Student: A tyrosine juts from a helix of the target, a treble clef zinc finger domain-containing protein from a Candidatus Bathyarchaeota archaeon, and our 64-residue minibinder is modelled against it.

The target sequence is MAILLRKNQTRTWNGCSITDTSRRRVGSLADRNPELAKEWHPIKNGDLTPAQVTPGSGKKVWWRCSRGHEWEAMVKSRTRGTGCPYCYRERRQRRN

The starting binder is SDSDDDDEEKARELIRYAREKYPPDSGNPAAARAVQEVVEGYRAGVLAPEVVIQMLEEIIKADS

The predicted pose of the binder on its target:
Amino acid sequence: MAILLRKNQTRTWNGCSITDTSRRRVGSLADRNPELAKEWHPIKNGDLTPAQVTPGSGKKVWWRCSRGHEWEAMVKSRTRGTGCPYCYRERRQRRN
Amino acid sequence: SDSDDDDEEKARELIRYAREKYPPDSGNPAAARAVQEVVEGYRAGVLAPEVVIQMLEEIIKADS
Repeated sequence: MAILLRKNQTRTWNGCSITDTSRRRVGSLADRNPELAKEWHPIKNGDLTPAQVTPGSGKKVWWRCSRGHEWEAMVKSRTRGTGCPYCYRERRQRRN
Repeated sequence: SDSDDDDEEKARELIRYAREKYPPDSGNPAAARAVQEVVEGYRAGVLAPEVVIQMLEEIIKADS
């Protein structure tokens, strides 16, 4: 299958590309990081889904952890290993 | 895009500001502790810079 950007690749018609910001398409978050995709907020992201972003995307989106906390963070920040800030604070306050 | 670099720089600036505003021995020990927890999470790589910015701004706003 052609994995070329099968959308109308666009080269601008002249100005040469200005910003071809749609090149994030190979290997979605849902495919590569299913555990992160499970924390994708089901409502606050509107039509955007984890199948439509890559793990390195700079899009800031809503997450919901298994304890129900909600926060906004970039997809790539989560891929790098950051997590729920409210769970972090609970772990430090309660234990300890 | 360039907003990543902006968020990192803004997070570091806001950390400096919040640590000066809420030092450990200030009259607001709860805010100072909250700021320190955010700083430690940022340094450990657990908290993203855009999250750090939001958390610190909320701490400062709750104090106003």

What surrounds that tyrosine?

Tutor: It is Y88, with P85, R89 and R92 nearby. The site continues across a loop, at T82 and G83, to M74, K76 and S77. The structures and binding effects here may be plausible, but all are computed, not measured.

Student: The first round is E37D+A44E+L47I. Binder E37 contacts target Y88 and R92, A44 has no steady partner, and L47 rests on P85 and Y88. What happens?

Tutor: The modelled interaction gets stronger, and this becomes the running best. D37 lies against R89 and forms a salt bridge with R92, as binder E40 loses its own. E44 hydrogen-bonds to Y88 and leans on it, while I47 keeps P85. The new polar contacts may help, though no mutation is isolated.

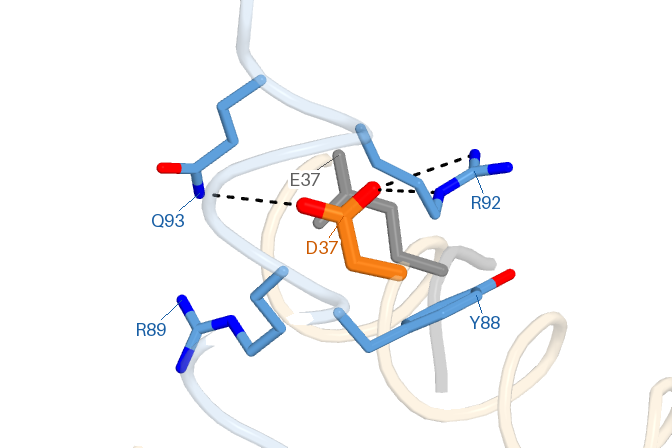
E37D near target Y88, R89 and R92, with the old side chain gray, the new one orange and target residues blue. Throughout, dashed lines are the polar contacts of just the one model drawn; the text counts only contacts that most of the models share.

Student: What about D7W+E40M+E50M? D7 pairs with target K60, and E40 lies against R92. E50 touches K60, A73 and M74, hydrogen-bonding to S77 and the M74 backbone.

Tutor: That is a much poorer predicted binder. W7 reaches M74 and M40 stays on R92, but M50 cannot reproduce the glutamate's hydrogen bonds, a likely cost.

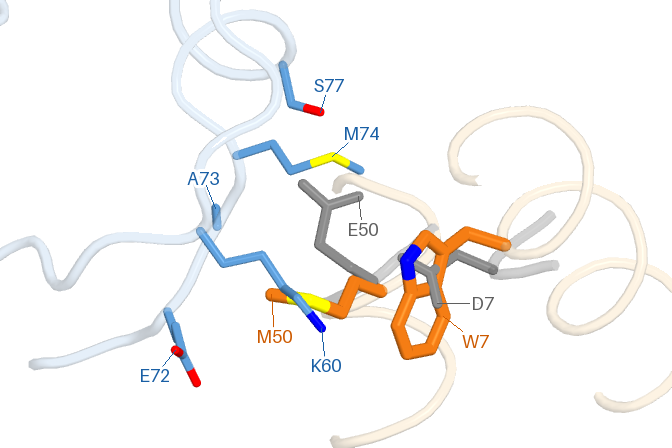
E50M and D7W near target K60, A73, M74 and S77.

Student: And D4G+Q36A+K61A? D4 forms a salt bridge with target K76, Q36 grazes R92, and binder K61 has no steady contact.

Tutor: Predicted binding is about unchanged, so the running best stays. G4 only brushes M74, and the alanines add nothing. The K76 bridge seems dispensable.

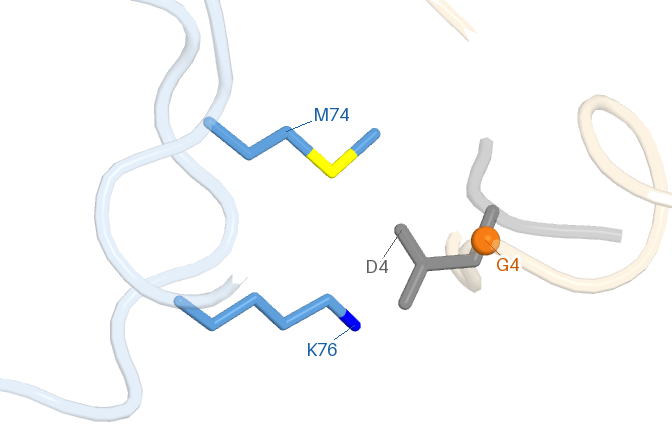
D4G near target M74 and K76.

Student: In A48M+M55F, A48 is just within reach of target S77 and T82, while M55 rests on P85 and Y86. How does it fare?

Tutor: It is computed to be strongly unfavorable, and the binder cannot be placed reliably. Both side chains grow, so crowding is possible.

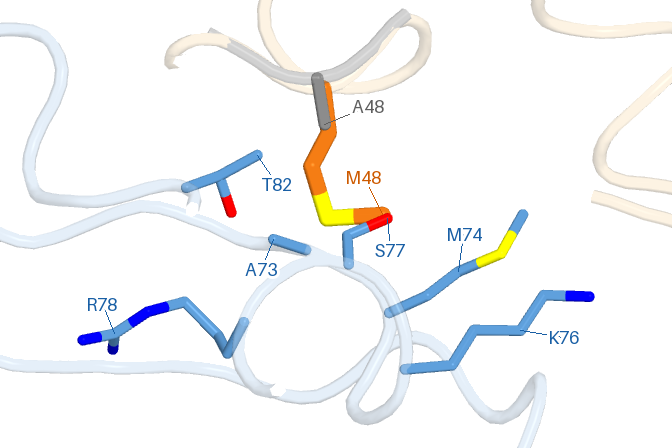
A48M, overlaid on the earlier pose, near target S77 and T82.

Student: Take E44D+V46L. E44 hydrogen-bonds to target Y88. V46 sits against that ring and makes a backbone hydrogen bond with G83.

Tutor: The modelled interaction gets much weaker. D44 scarcely reaches Y88, and L46 keeps the ring but loses the G83 bond. Aspartate is probably too short here, and leucine may fit less well.

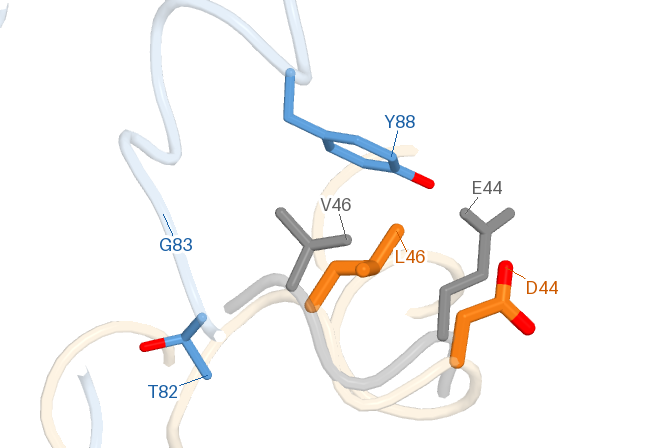
V46L and E44D near target T82, G83 and Y88.

Student: What of E40D+E50M, changing the residue against target R92 and the one bonded to M74 and S77?

Tutor: It is predicted to weaken binding sharply, leaving no dependable pose. Both rounds with M50 point toward the glutamate, although both also change position 40.

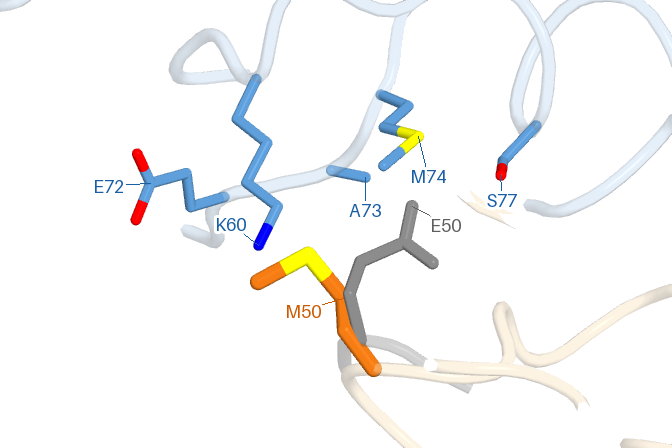
E50M near target K60, M74 and S77.

Student: And V38I+E50K? V38 has no steady target contact, and E50 has those same hydrogen bonds.

Tutor: This is a far poorer predicted binder, with an uncertain placement. Lysine cannot accept hydrogen bonds as a carboxylate does, and target K60 may repel it.

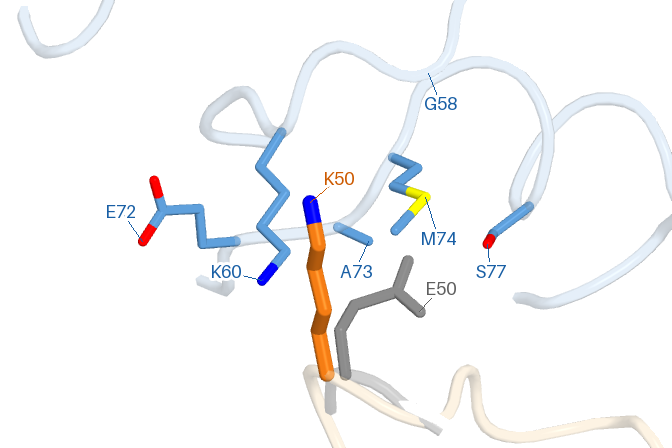
E50K, overlaid on the earlier pose, near target K60, M74 and S77.

Student: Consider R33G+G41R+E58L. R33 skims target R92 and Q93, the G41 backbone hydrogen-bonds to Y88, and E58 hydrogen-bonds to Y86.

Tutor: The combination is computed to be highly unfavorable, and no pose is trustworthy. Arginine may not fit where glycine lets the helix approach Y88, and leucine cannot keep the Y86 bond.

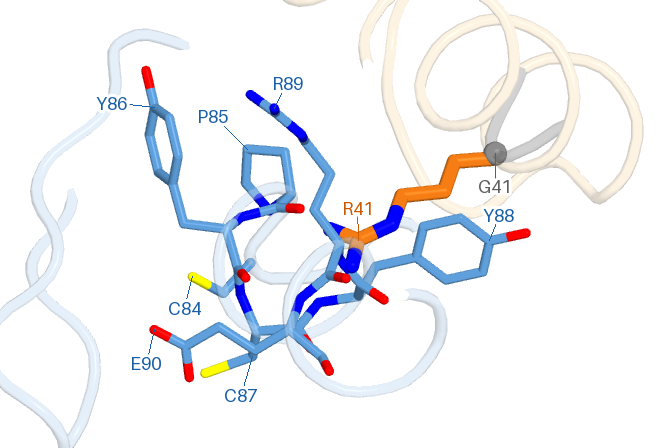
G41R, overlaid on the earlier pose, near target P85, Y88 and R89.

Student: What does D7R+R33S do? D7 has its salt bridge to target K60, and R33 its faint contact with R92 and Q93.

Tutor: It is predicted to strengthen binding and becomes the running best. R7 lies on M74, despite the like charge of K76 nearby. S33 has no steady contact, and E50 no longer rests on K60. The new packing may help, as may removing an arginine near R92.

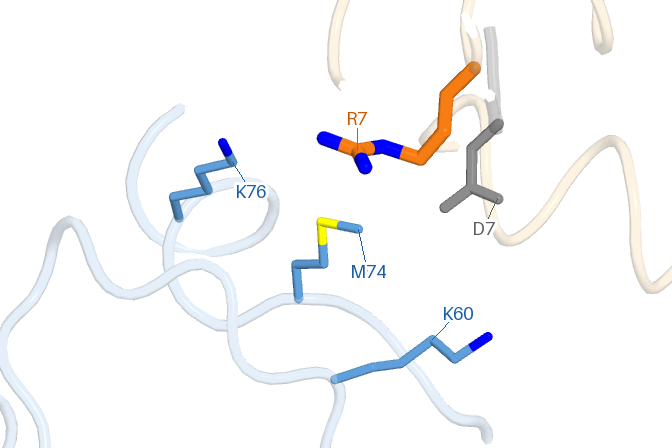
D7R near target K60, M74 and K76.

Student: How about D37Q+Q54M? D37 now forms salt bridges with target R89 and R92, while Q54 hardly touches E72.

Tutor: The modelled interaction gets far weaker, and the pose becomes doubtful. Neutral glutamine cannot offset the arginines' charge, which is the likelier cause.

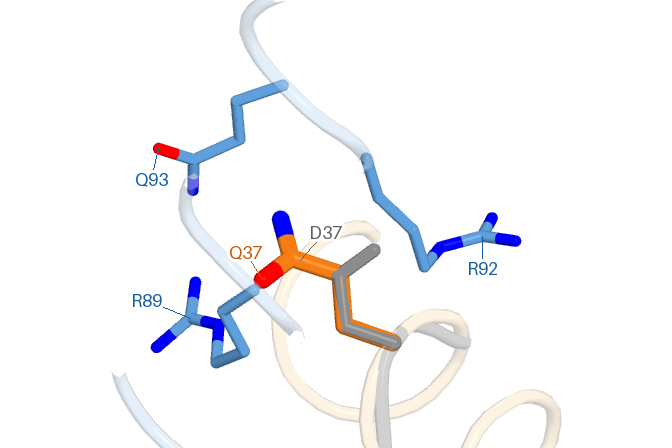
D37Q, overlaid on the earlier pose, near target R89 and R92.

Student: Suppose we take E44R+I47K+E50Y. E44 contacts target Y88, I47 rests on P85, and E50 bonds to M74 and S77.

Tutor: That is a much poorer predicted binder, without a reliable placement. Two acids disappear and two positive charges arrive opposite a basic target, so repulsion and lost contacts could both contribute.

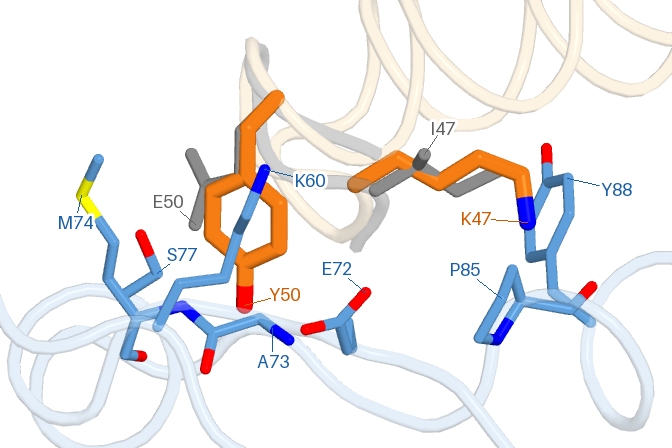
E50Y and I47K, overlaid on the earlier pose, near target M74, S77 and P85.

Student: And D37Y+E44K+A48S? D37 pairs with the target arginines, E44 with Y88, and A48 now nestles against T82.

Tutor: It is predicted to weaken binding greatly, and the arrangement is unresolved. Tyrosine gives up the charge pairing, and lysine adds positive charge to the same region. Either could be costly.

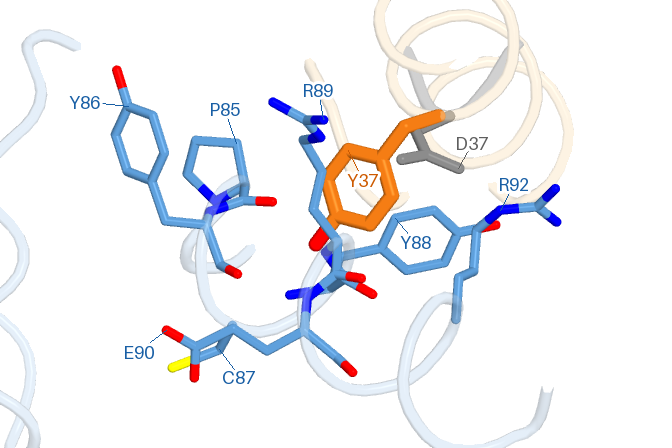
D37Y, overlaid on the earlier pose, near target Y88, R89 and R92.

Student: In D4N+A34D, D4 starts paired with target K76 and A34 just brushes R89. What is the result?

Tutor: The pair is computed to be strongly unfavorable. N4 hydrogen-bonds to K76, and D34 takes the R89 salt bridge from D37. Since the round with D4G changes little, suspicion falls on D34 competing with D37.

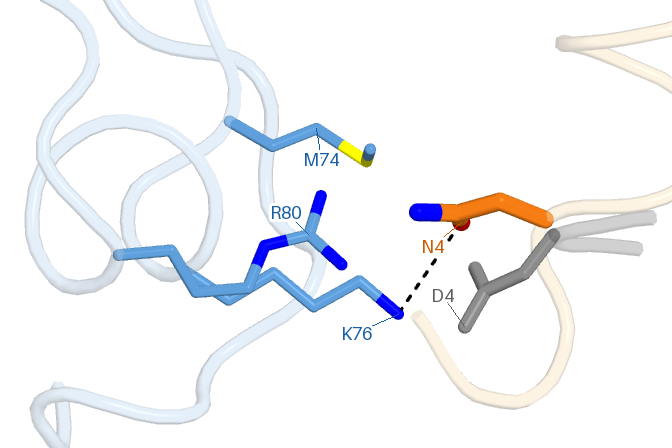
D4N near target M74, K76 and R80.

Student: What about A34V+V46L+A48S? A34 grazes target R89, V46 contacts G83 and Y88, and A48 sits on T82.

Tutor: The modelled interaction gets much weaker. V34 lies against R89, and L46 and S48 keep their predecessors' contacts, including the G83 bond. Elsewhere some contacts form, while E44 stops leaning on Y88 and binder V51 leaves A73. These shifts do not clearly explain so large a drop.

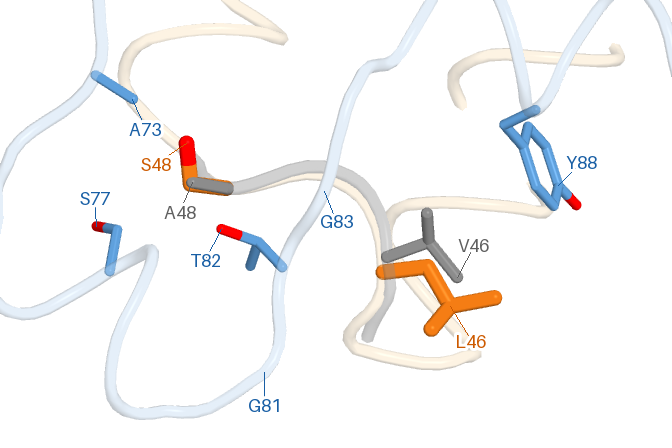
V46L and A48S near target T82, G83 and Y88.

Student: Take D37S+G45S. D37 bridges to target R89 and R92, and loop residue G45 lightly touches G81 and T82.

Tutor: This is a far poorer predicted binder, with no settled pose. Serine lacks the charge at 37, and at 45 it may resist a backbone turn that glycine allows.

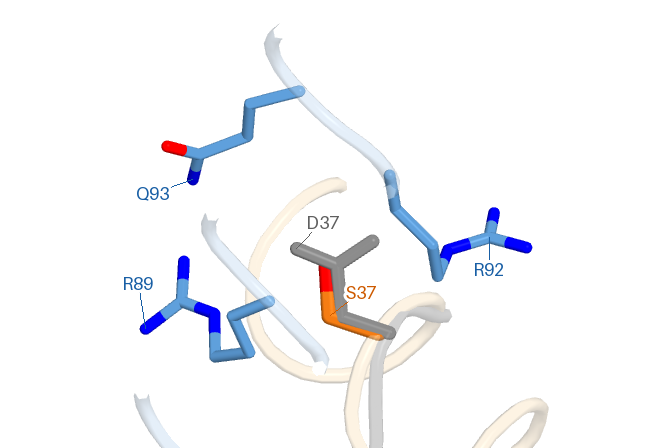
D37S, overlaid on the earlier pose, near target R89 and R92.

Student: And R7N+A34L+I47M? R7 lies on target M74, A34 is at the edge of R89, and I47 rests on P85.

Tutor: It is predicted to weaken binding, though less severely. M47 reaches both P85 and Y88, but N7 and L34 only skim M74 and R89. D37 loses its R89 bridge and A48 its T82 contact, which may outweigh the added packing.

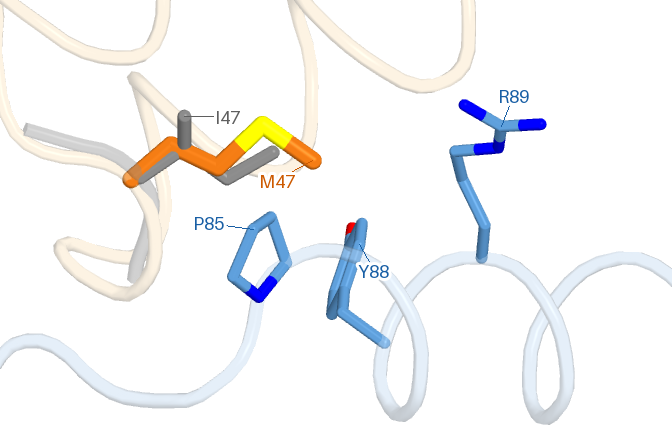
I47M near target P85, Y88 and R89.

Student: What happens with K10R+E13R+A32V? None of these binder residues touches the target steadily.

Tutor: The change is computed to be favorable and becomes the running best. The new residues make no steady contact either, although D4 gains a salt bridge with target R80. The contacts explain little, and an indirect effect on the binder's helices is possible.

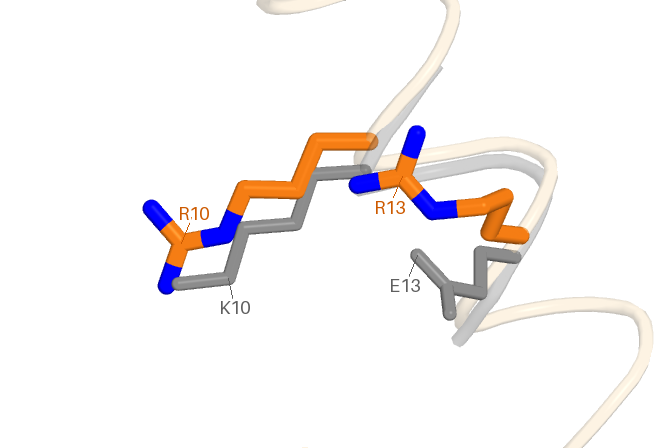
K10R and E13R, with no target residue close enough to draw.

Student: How does R7A+M55Y fare? R7 lies on target M74, and M55 on P85 and Y86.

Tutor: The modelled interaction gets far weaker, and no placement is convincing. As with phenylalanine, a rigid ring at 55 may fit worse than flexible methionine, though alanine also shortens the reach toward M74.

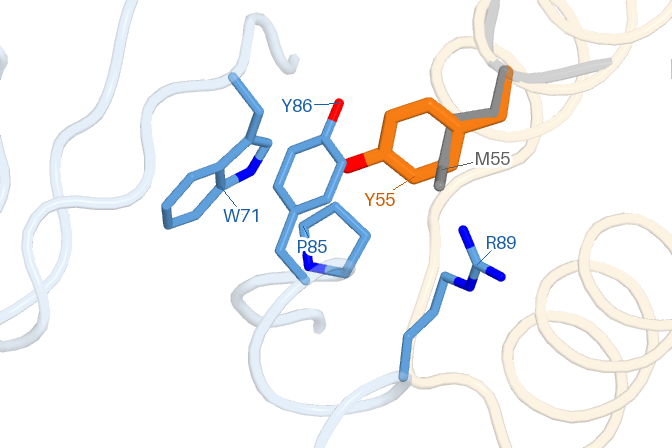
M55Y, overlaid on the earlier pose, near target W71, P85 and Y86.

Student: And A34Y+E44M+Q54K? A34 and Q54 lightly touch target R89 and E72 respectively, while E44 hydrogen-bonds to Y88.

Tutor: It is a much poorer predicted binder, again with an unreliable pose. Methionine cannot supply glutamate's bond to Y88, and tyrosine may crowd position 34.

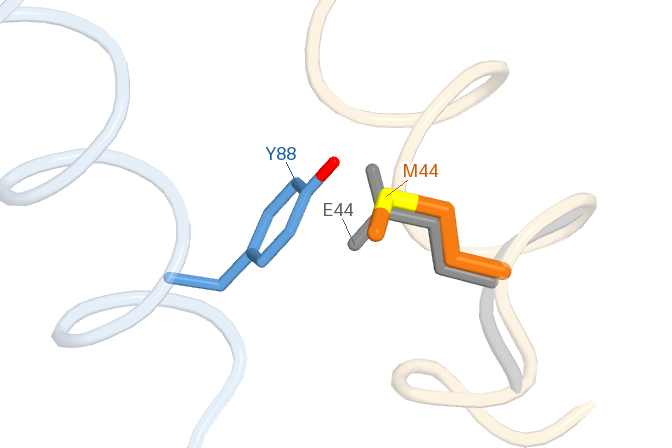
E44M, overlaid on the earlier pose, near target Y88.

Student: Which design comes out best overall?

Tutor: The one carrying E37D+A44E+L47I, D7R+R33S and K10R+E13R+A32V. It is a far better predicted binder than the start, with a confidently modelled interface.

Its sequence is SDSDDDREERARRLIRYAREKYPPDSGNPAAVSAVQDVVEGYREGVIAPEVVIQMLEEIIKADS

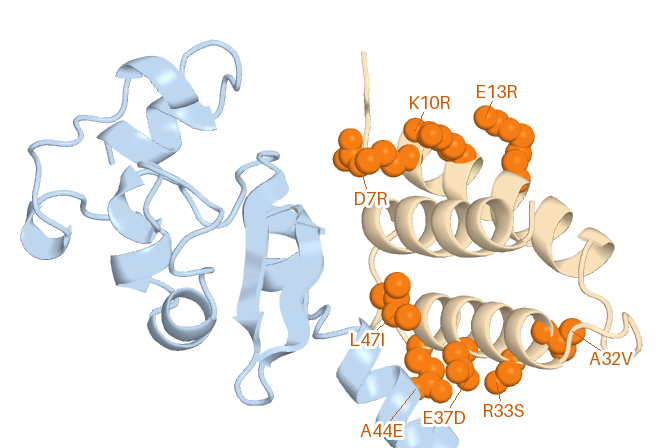
The final complex, with the target pale blue, the binder pale orange and side chains that differ from the start as orange spheres.

Student: So what does this target want from a binder?

Tutor: Every round combines mutations, so individual preferences are inferences. The predictions favor well-placed acids on the binder: D37 against target R89 and R92, E44 reaching Y88, and E50 bonding to S77 and the M74 backbone.

They also favor a compact, nonpolar fit. Binder G41 and V46 lie against Y88, with V46 also bonded to the G83 backbone, and small A48 sits on T82. I47, V51 and M55 cover P85, and M55 extends to Y86. At the edge, R7 rests on M74, while D4 seems optional.

The predictions argue against removing the acids at 37, 44 and 50, shortening E44, placing an aromatic ring at 55, or enlarging A34, G41, G45, V46 or A48. An extra acid near the target's arginines is no sure gain, since it may simply take the partner of one already there.